Client: A methionine sits amid a hydrophobic stretch of helix on my target, a universal stress protein. How does my minibinder meet it?

The target sequence: MTDSQPKQIICAVRGGAESRDTVSRAIQLALETGARLTFLHVMDAEFLQYATIGPLSVVYNELLEMGTFAMMILRDRAQRRGVTDVDYVVREGSIRKQLFQFAVATHAEVLVVGYPTRSSGRNVFEADEMDAFVTELERDAHIQVIQVKSANAARQ

The starting binder: METPSEYLLRRMREVLRKALRIYKETGDPEVKEFIKLAEPYIAGEDFEDIPPEEVEALLSEFRREIE

Consultant: All the structures and binding effects here are computed predictions, with no laboratory measurement behind them. That methionine is target Met66, covered by Leu8, Arg11, Met12 and Val15 of the binder's first helix. The second helix lays Phe34 against target Phe47, Leu56 and Leu63, while Asp46 and Glu48 in the following loop pair with target Arg77.

Client: What's the verdict on mutating the binder with Val15His, Asp28Tyr and Pro40Glu?

Consultant: Unfavourable, with weaker predicted binding. Val15 originally rests against target Val59, Glu62 and Met66, Asp28 grazes Pro55, and Pro40 forms a backbone hydrogen bond with Gly16. The mutant cannot be placed reliably, so the cause is unclear. The starting design remains the incumbent, the best so far and the base for each new mutant.

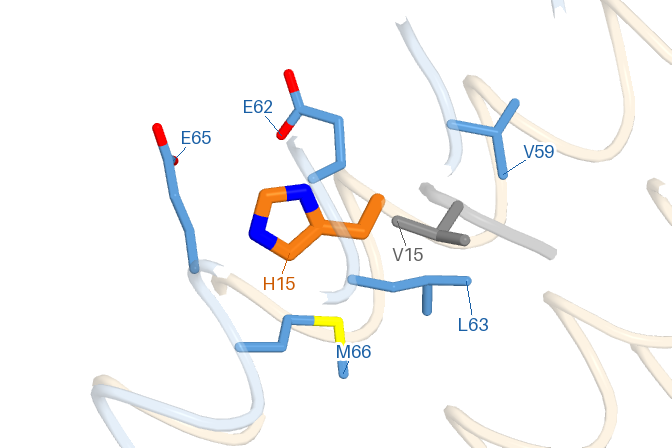
Val15His, with the old side chain gray, the new one orange, and target Val59, Glu62 and Met66 among the blue residues. The close-ups each come from a single predicted structure, whose polar contacts are dashed; a bond that most other predictions lack is treated as absent in the text.

Client: How does Glu45Leu fare against the incumbent?

Consultant: It is predicted to fare far better, and takes over. This loop position trades light contact with target Gly16 and Arg20 for light contact with Ala70. The binder shifts, bringing Met12 and Val15 onto target Leu63, although Glu48 loses its salt bridge to target Arg81. The benefit may come from that reseating, since the leucine itself touches little.

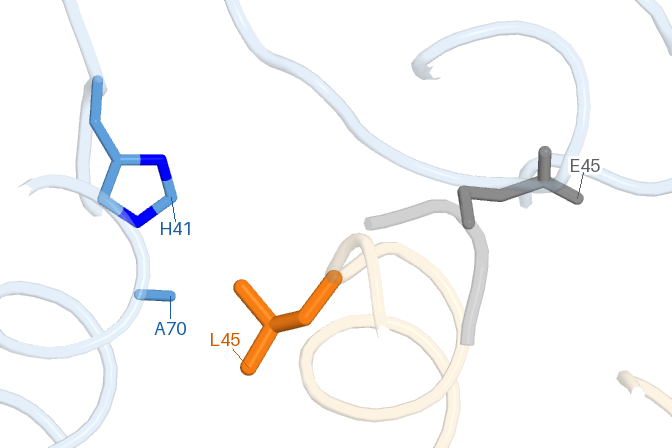
Glu45Leu with target His41 and Ala70, the old binder laid onto the new pose.

Client: Is Glu30Arg a downgrade?

Consultant: No, a predicted upgrade, and it is carried forward. In the second helix, Glu30 only brushes target Tyr50, Ile53 and Leu56, whereas arginine settles against Ile53. Its longer side chain plausibly offers more hydrocarbon to that nonpolar loop residue.

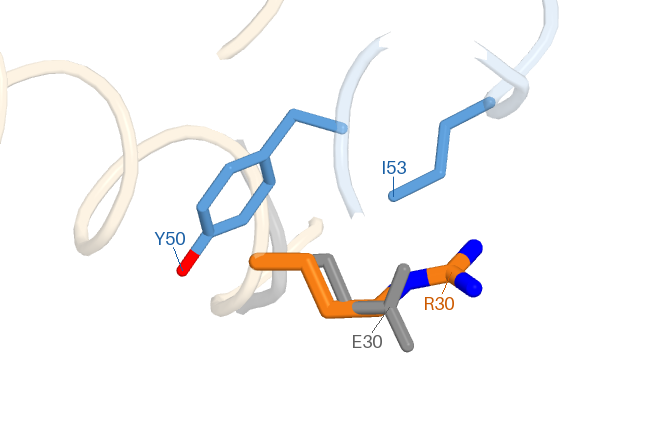
Glu30Arg beside target Tyr50 and Ile53.

Client: How do Met12Leu, Val15Ile and Ala38Leu together change affinity?

Consultant: They are predicted to leave it about unchanged, so the incumbent stays. Leu12 keeps target Met66 but gives up Leu63, and Ile15 exchanges Leu63 for Met66. Leu38 presses against target Phe47 and Leu63, which alanine hardly reaches. Binder Phe34 and Ile42 also lose Leu63, so packing seems mostly redistributed.

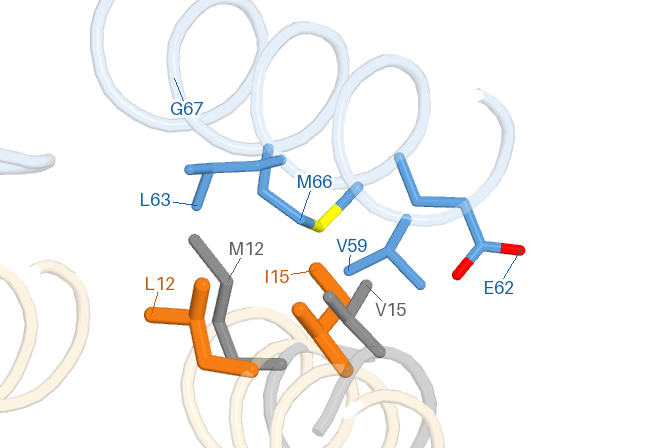
Val15Ile and Met12Leu near target Glu62, Leu63 and Met66.

Client: What's the verdict on Leu8Ile, Leu37Ile and Glu48Asp?

Consultant: Very unfavourable, with much weaker modelled binding. Ile8 adds target Ile73, but Ile37 loses Arg122. The shorter Asp48 pairs with target Arg77 and Arg80, yet lacks glutamate's packing against Ile73 and Arg77 and the backbone hydrogen bond to Arg20. Isoleucine also suits helices less well than leucine, though no single mutation can be blamed.

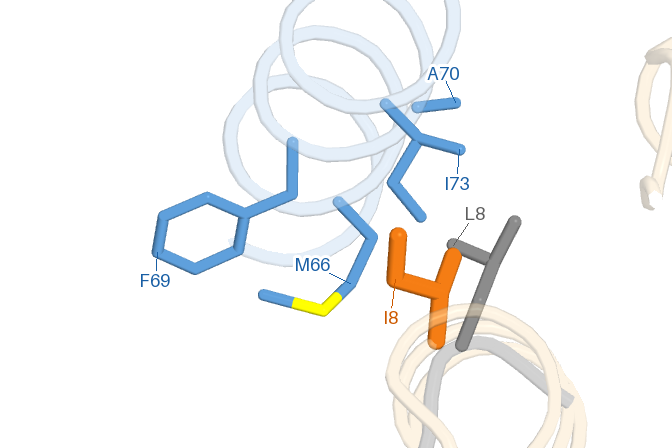
Leu8Ile among target Met66, Phe69, Ala70 and Ile73.

Client: How does the Ala19Gln mutant compare?

Consultant: It fares far worse in the predictions. Alanine on the first helix just reaches target Val59, and glutamine leans into it. Meanwhile, binder Arg11 loses its salt bridge to target Glu65, Tyr7 leaves Met66, and Met12 leaves Leu63. The larger, polar side chain may be wedging the helix away.

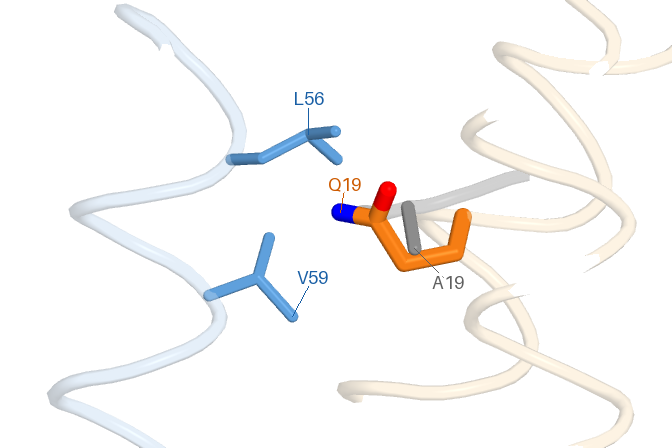
Ala19Gln next to target Leu56 and Val59.

Client: Should I consider Thr3Ser, Met12Leu and Ala38Leu a downgrade?

Consultant: No, a computed upgrade, and all three join the incumbent. Again Leu12 keeps target Met66 and releases Leu63, while Leu38 reaches Phe47 and Leu63, plausibly filling hydrophobic space left by alanine. Neither residue at binder position 3 holds a steady contact, so the contacts don't explain why this combination outdoes the earlier one containing Val15Ile.

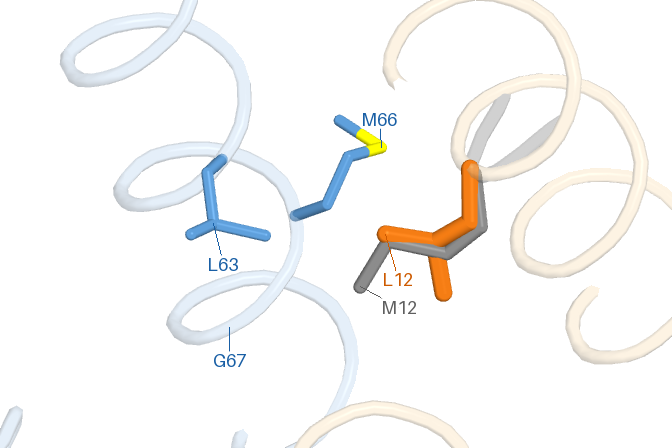
Met12Leu with target Leu63, Met66 and Gly67.

Client: What do Tyr7Phe, Leu8Tyr and Gly44Met do to affinity?

Consultant: They are expected to lower it sharply. Phe7 retains target Phe69, but Tyr8 loses Ile73. Binder Gly44 hydrogen-bonds, backbone to backbone, with target Gly15 and Gly16, whereas methionine merely rests against Gly15. A side chain there may prevent the backbones from meeting, though the bulkier Tyr8 could also contribute.

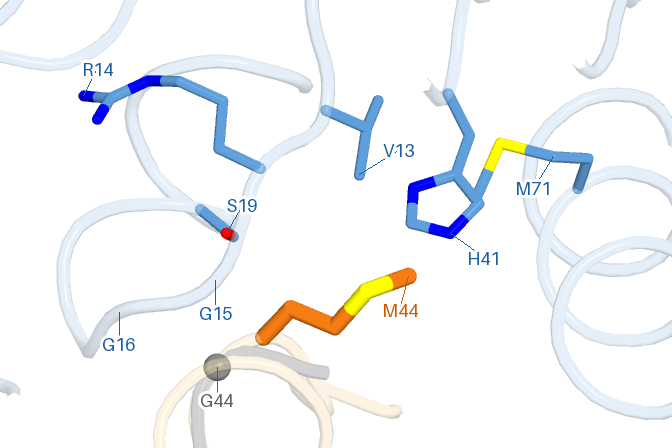
Gly44Met by target Arg14, Gly15, Gly16 and His41.

Client: What's the verdict on Val15Ile alone?

Consultant: Neutral. Predicted binding is about the same, and valine stays. Isoleucine keeps the contact with target Glu62 and adds Leu63 and Met66. There seems to be room for an extra methyl group, but no clear reward for it.

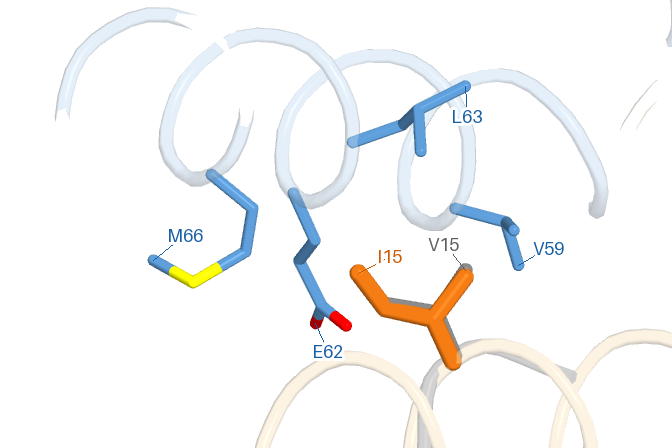
Val15Ile facing target Val59, Glu62, Leu63 and Met66.

Client: How does a mutant with Pro4Tyr, Phe34Tyr and Asp46Tyr fare?

Consultant: Far worse, by prediction, and its position on the target is uncertain. In the incumbent, Pro4 lies against target Phe69 and Ile73, Phe34 nestles among Phe47, Tyr50, Leu56 and Val59, and Asp46 pairs with Arg20 and Arg77. Added bulk, a buried hydroxyl or the lost charge could each be responsible.

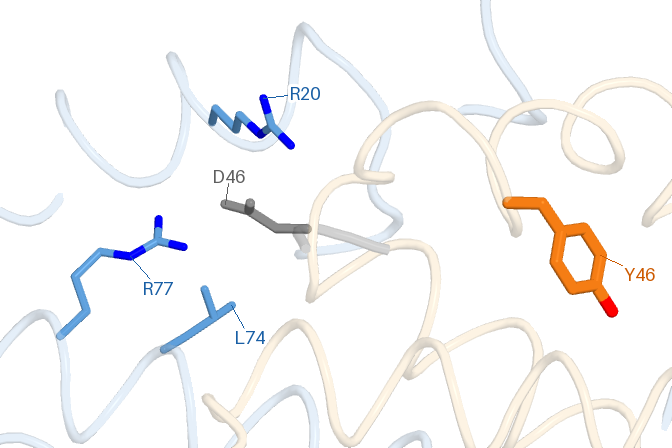
Asp46Tyr with target Arg20, Leu74 and Arg77, the mutant laid onto the earlier design's pose.

Client: Do Val15Ala, Leu45Arg and Asp46Leu amount to a downgrade?

Consultant: Yes, a large predicted one, with no dependable bound arrangement. Alanine trims the side chain that meets target Glu62. The loop mutations remove the acid paired with target Arg20 and Arg77 and add a positive charge beside it. Repulsion is plausible, but the effects can't be separated.

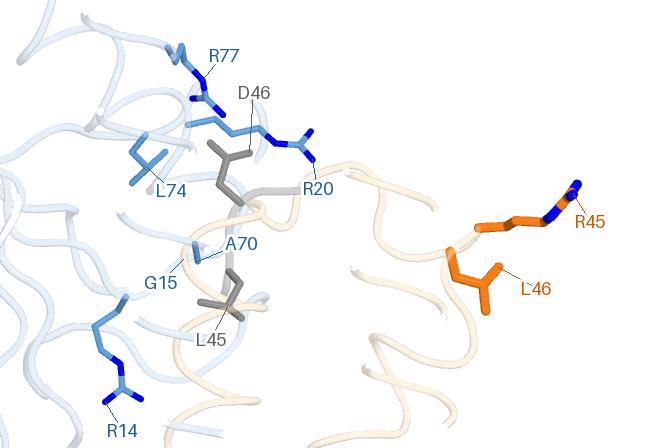
Asp46Leu and Leu45Arg near target Arg14, Arg20 and Arg77, the mutant overlaid on the earlier design's pose.

Client: How does Leu58Phe change affinity?

Consultant: Hardly at all in the predictions, so it isn't kept. Neither side chain steadily touches the target from this spot in the third helix. Elsewhere, binder Arg11 regains target Glu65 and Arg30 meets Tyr50, without evident benefit.

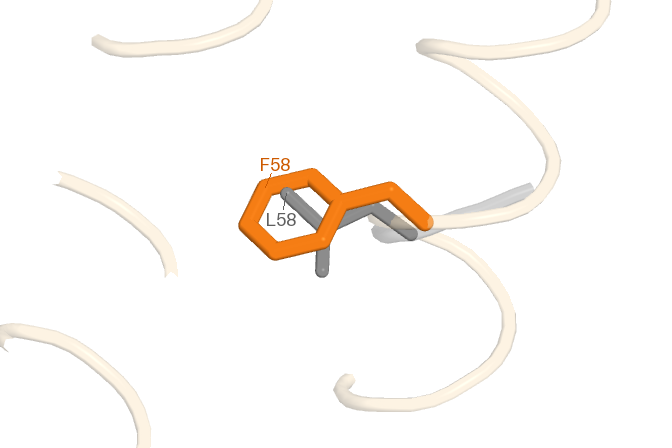
Leu58Phe, with no target residue close enough to draw.

Client: What's the verdict on Arg11Met, Pro40Leu and Phe47Trp?

Consultant: Neutral for modelled binding, and the incumbent stands. Met11 covers target Met66 as arginine does, and Leu40 keeps target Arg122 while losing Gly121. The binder's own position 47 only skims target Arg20 with either ring. The replacements seem to do much the same jobs.

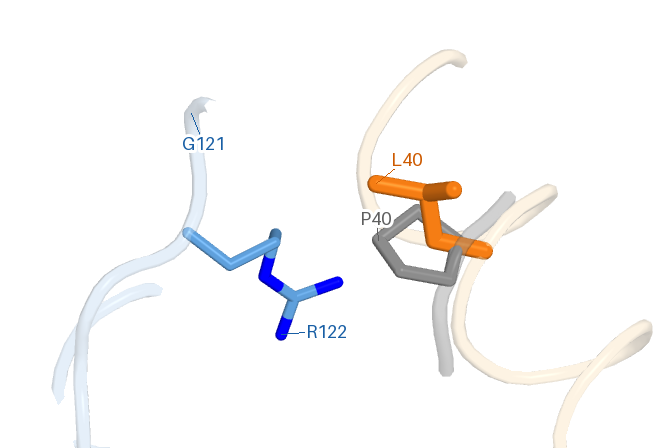
Pro40Leu alongside target Gly121 and Arg122.

Client: How does Ile50Val fare?

Consultant: It is predicted to fare worse. This loop isoleucine grazes target Arg20, while valine has no lasting contact, and binder Gly44 loses its backbone hydrogen bond to target Gly16. The larger side chain may help support that neighbouring stretch of binder.

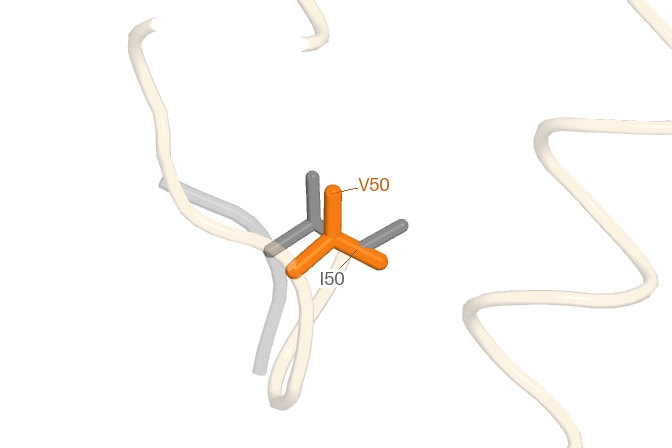
Ile50Val, with no target residue within drawing range.

Client: Would Glu6Gln count as a downgrade?

Consultant: Yes, a steep one in the predictions. Neither side chain engages the target steadily from the first helix, so direct contacts don't explain it. Elsewhere, binder Asp46 loses its salt bridge to target Arg77 and Tyr41 comes off Leu63, suggesting an indirect effect.

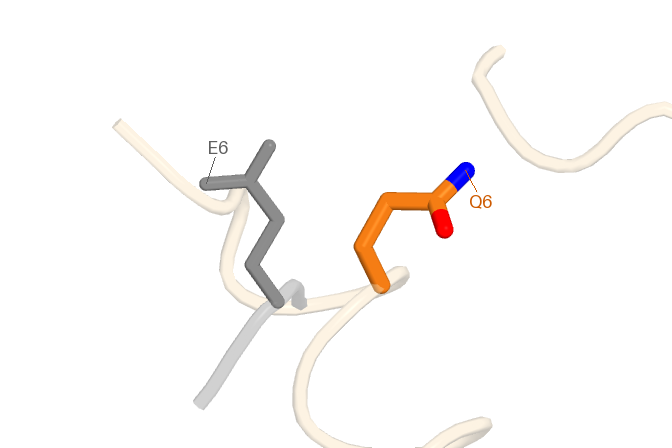
Glu6Gln, with no target residue near enough to show.

Client: How do Leu8Ile, Lys18Met and Ile22Lys affect affinity?

Consultant: Expected affinity falls greatly, and no trustworthy pose emerges. In the incumbent, Leu8 fills the patch around target Phe69, Lys18 forms a salt bridge with Glu62, and Ile22 touches Pro55. Methionine cannot supply that bridge, and lysine brings charge to a nonpolar contact, but each mutation's share is unknown.

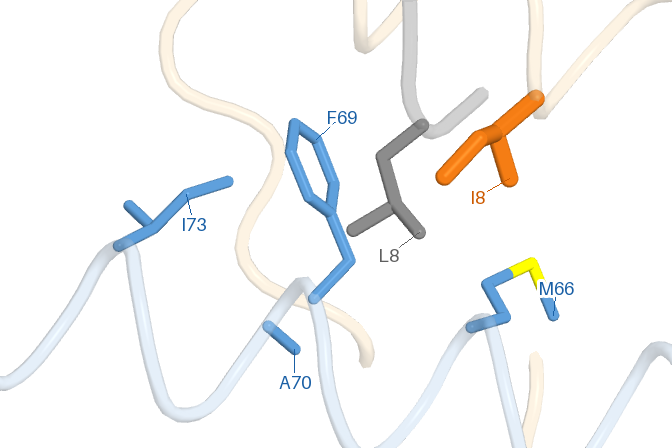
Leu8Ile with target Met66, Phe69, Ala70 and Ile73.

Client: What's the verdict on Phe47Asp in the binder's loop?

Consultant: Strongly unfavourable for predicted binding. Phenylalanine only brushes target Arg20, and aspartate gains a salt bridge to Arg77. However, the binder moves, and its Leu37 loses target Glu46 and Tyr50. Since tryptophan is tolerated here in combination, an aromatic ring may help shape the loop.

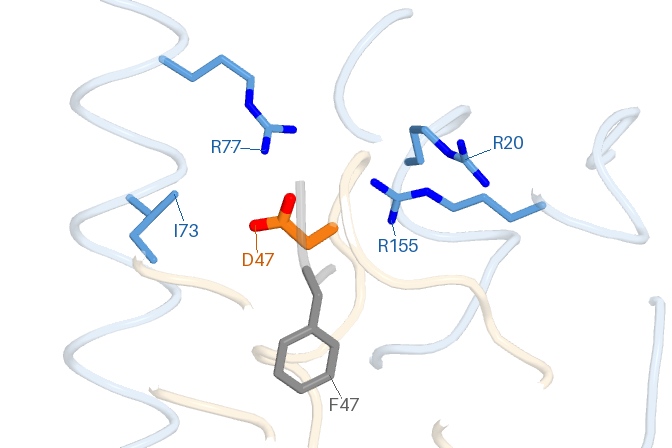
Phe47Asp with target Arg20, Ile73, Arg77 and Arg155.

Client: How does Val15Thr compare with the incumbent?

Consultant: It fares worse, as modelled. Valine lies against target Glu62; threonine hydrogen-bonds to it and contacts Val59, Leu63 and Met66. But binder Tyr41 loses target His41, and Pro40 loses Arg122. A hydroxyl may suit this largely nonpolar patch less well than valine or isoleucine does.

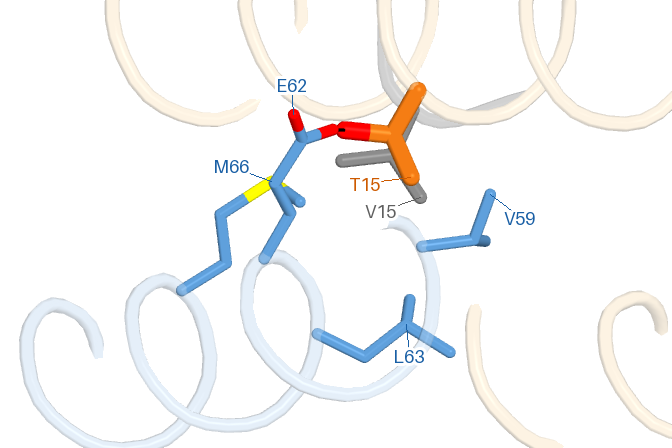
Val15Thr amid target Val59, Glu62, Leu63 and Met66.

Client: Is Leu12Glu a downgrade?

Consultant: Yes, predicted binding is far weaker. Glutamate still touches target Met66, as leucine does, while binder Tyr41 loses its hydrogen bond to target His41. The likely cost is taking a charge out of water at a site that accepts methionine or leucine.

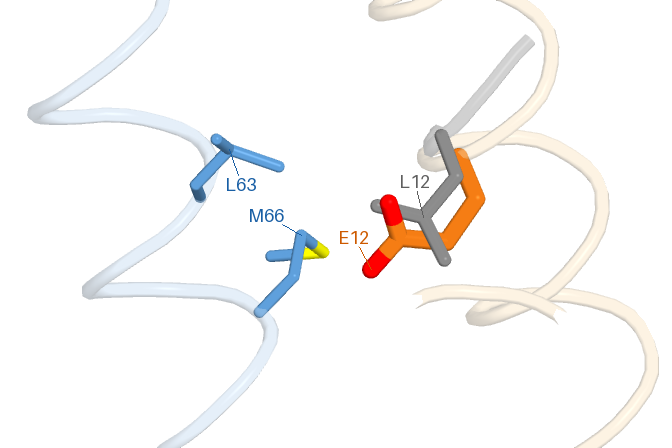
Leu12Glu beside target Leu63 and Met66.

Client: Which design comes out best overall?

Consultant: The one carrying Thr3Ser, Met12Leu, Glu30Arg, Ala38Leu and Glu45Leu. It is predicted to bind far better than the start, with a confidently modelled interface.

Its sequence: MESPSEYLLRRLREVLRKALRIYKETGDPRVKEFIKLLEPYIAGLDFEDIPPEEVEALLSEFRREIE

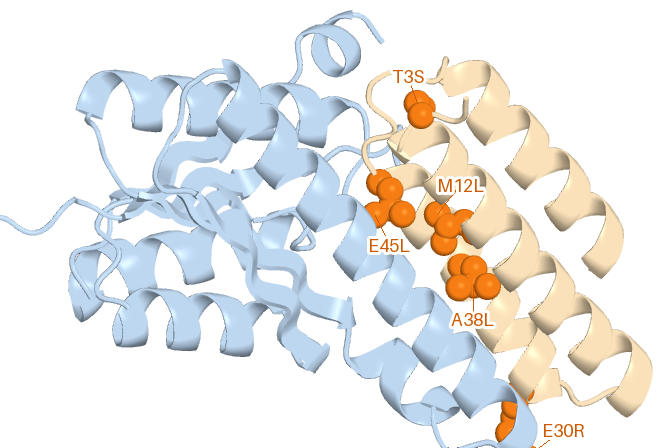
The whole final complex, with the target pale blue, the binder pale orange, and side chains that differ from the start as orange spheres.

Client: So what does this target want from a binder?

Consultant: The predictions favour a hydrophobic face with charged edges. On the first helix, Pro4, Tyr7, Leu8 and Leu12 cover the target surface around Met66, Phe69 and Ile73, and Lys18 pairs with target Glu62. Binder position 15 suits valine or isoleucine, and position 19 does better small.

On the second helix, they favour large hydrophobic side chains, Phe34, Leu37, Leu38 and Tyr41, around target Phe47, with Arg30 reaching target Ile53. Binder Gly44 lets the backbone meet target Gly15 and Gly16. In the loop, leucine is strongly preferred to glutamate at 45, while the acids at 46 and 48 face target Arg20, Arg77 and Arg80. Many of these roles rest on modelled contacts or combined mutations, so they are less certain than the single changes.

The predictions argue against putting glutamate at binder position 12, threonine at 15, glutamine at 19 or aspartate at 47, even where new contacts appear. They also favour keeping Glu6 and Ile50, which seem to matter despite making little or no contact with the target.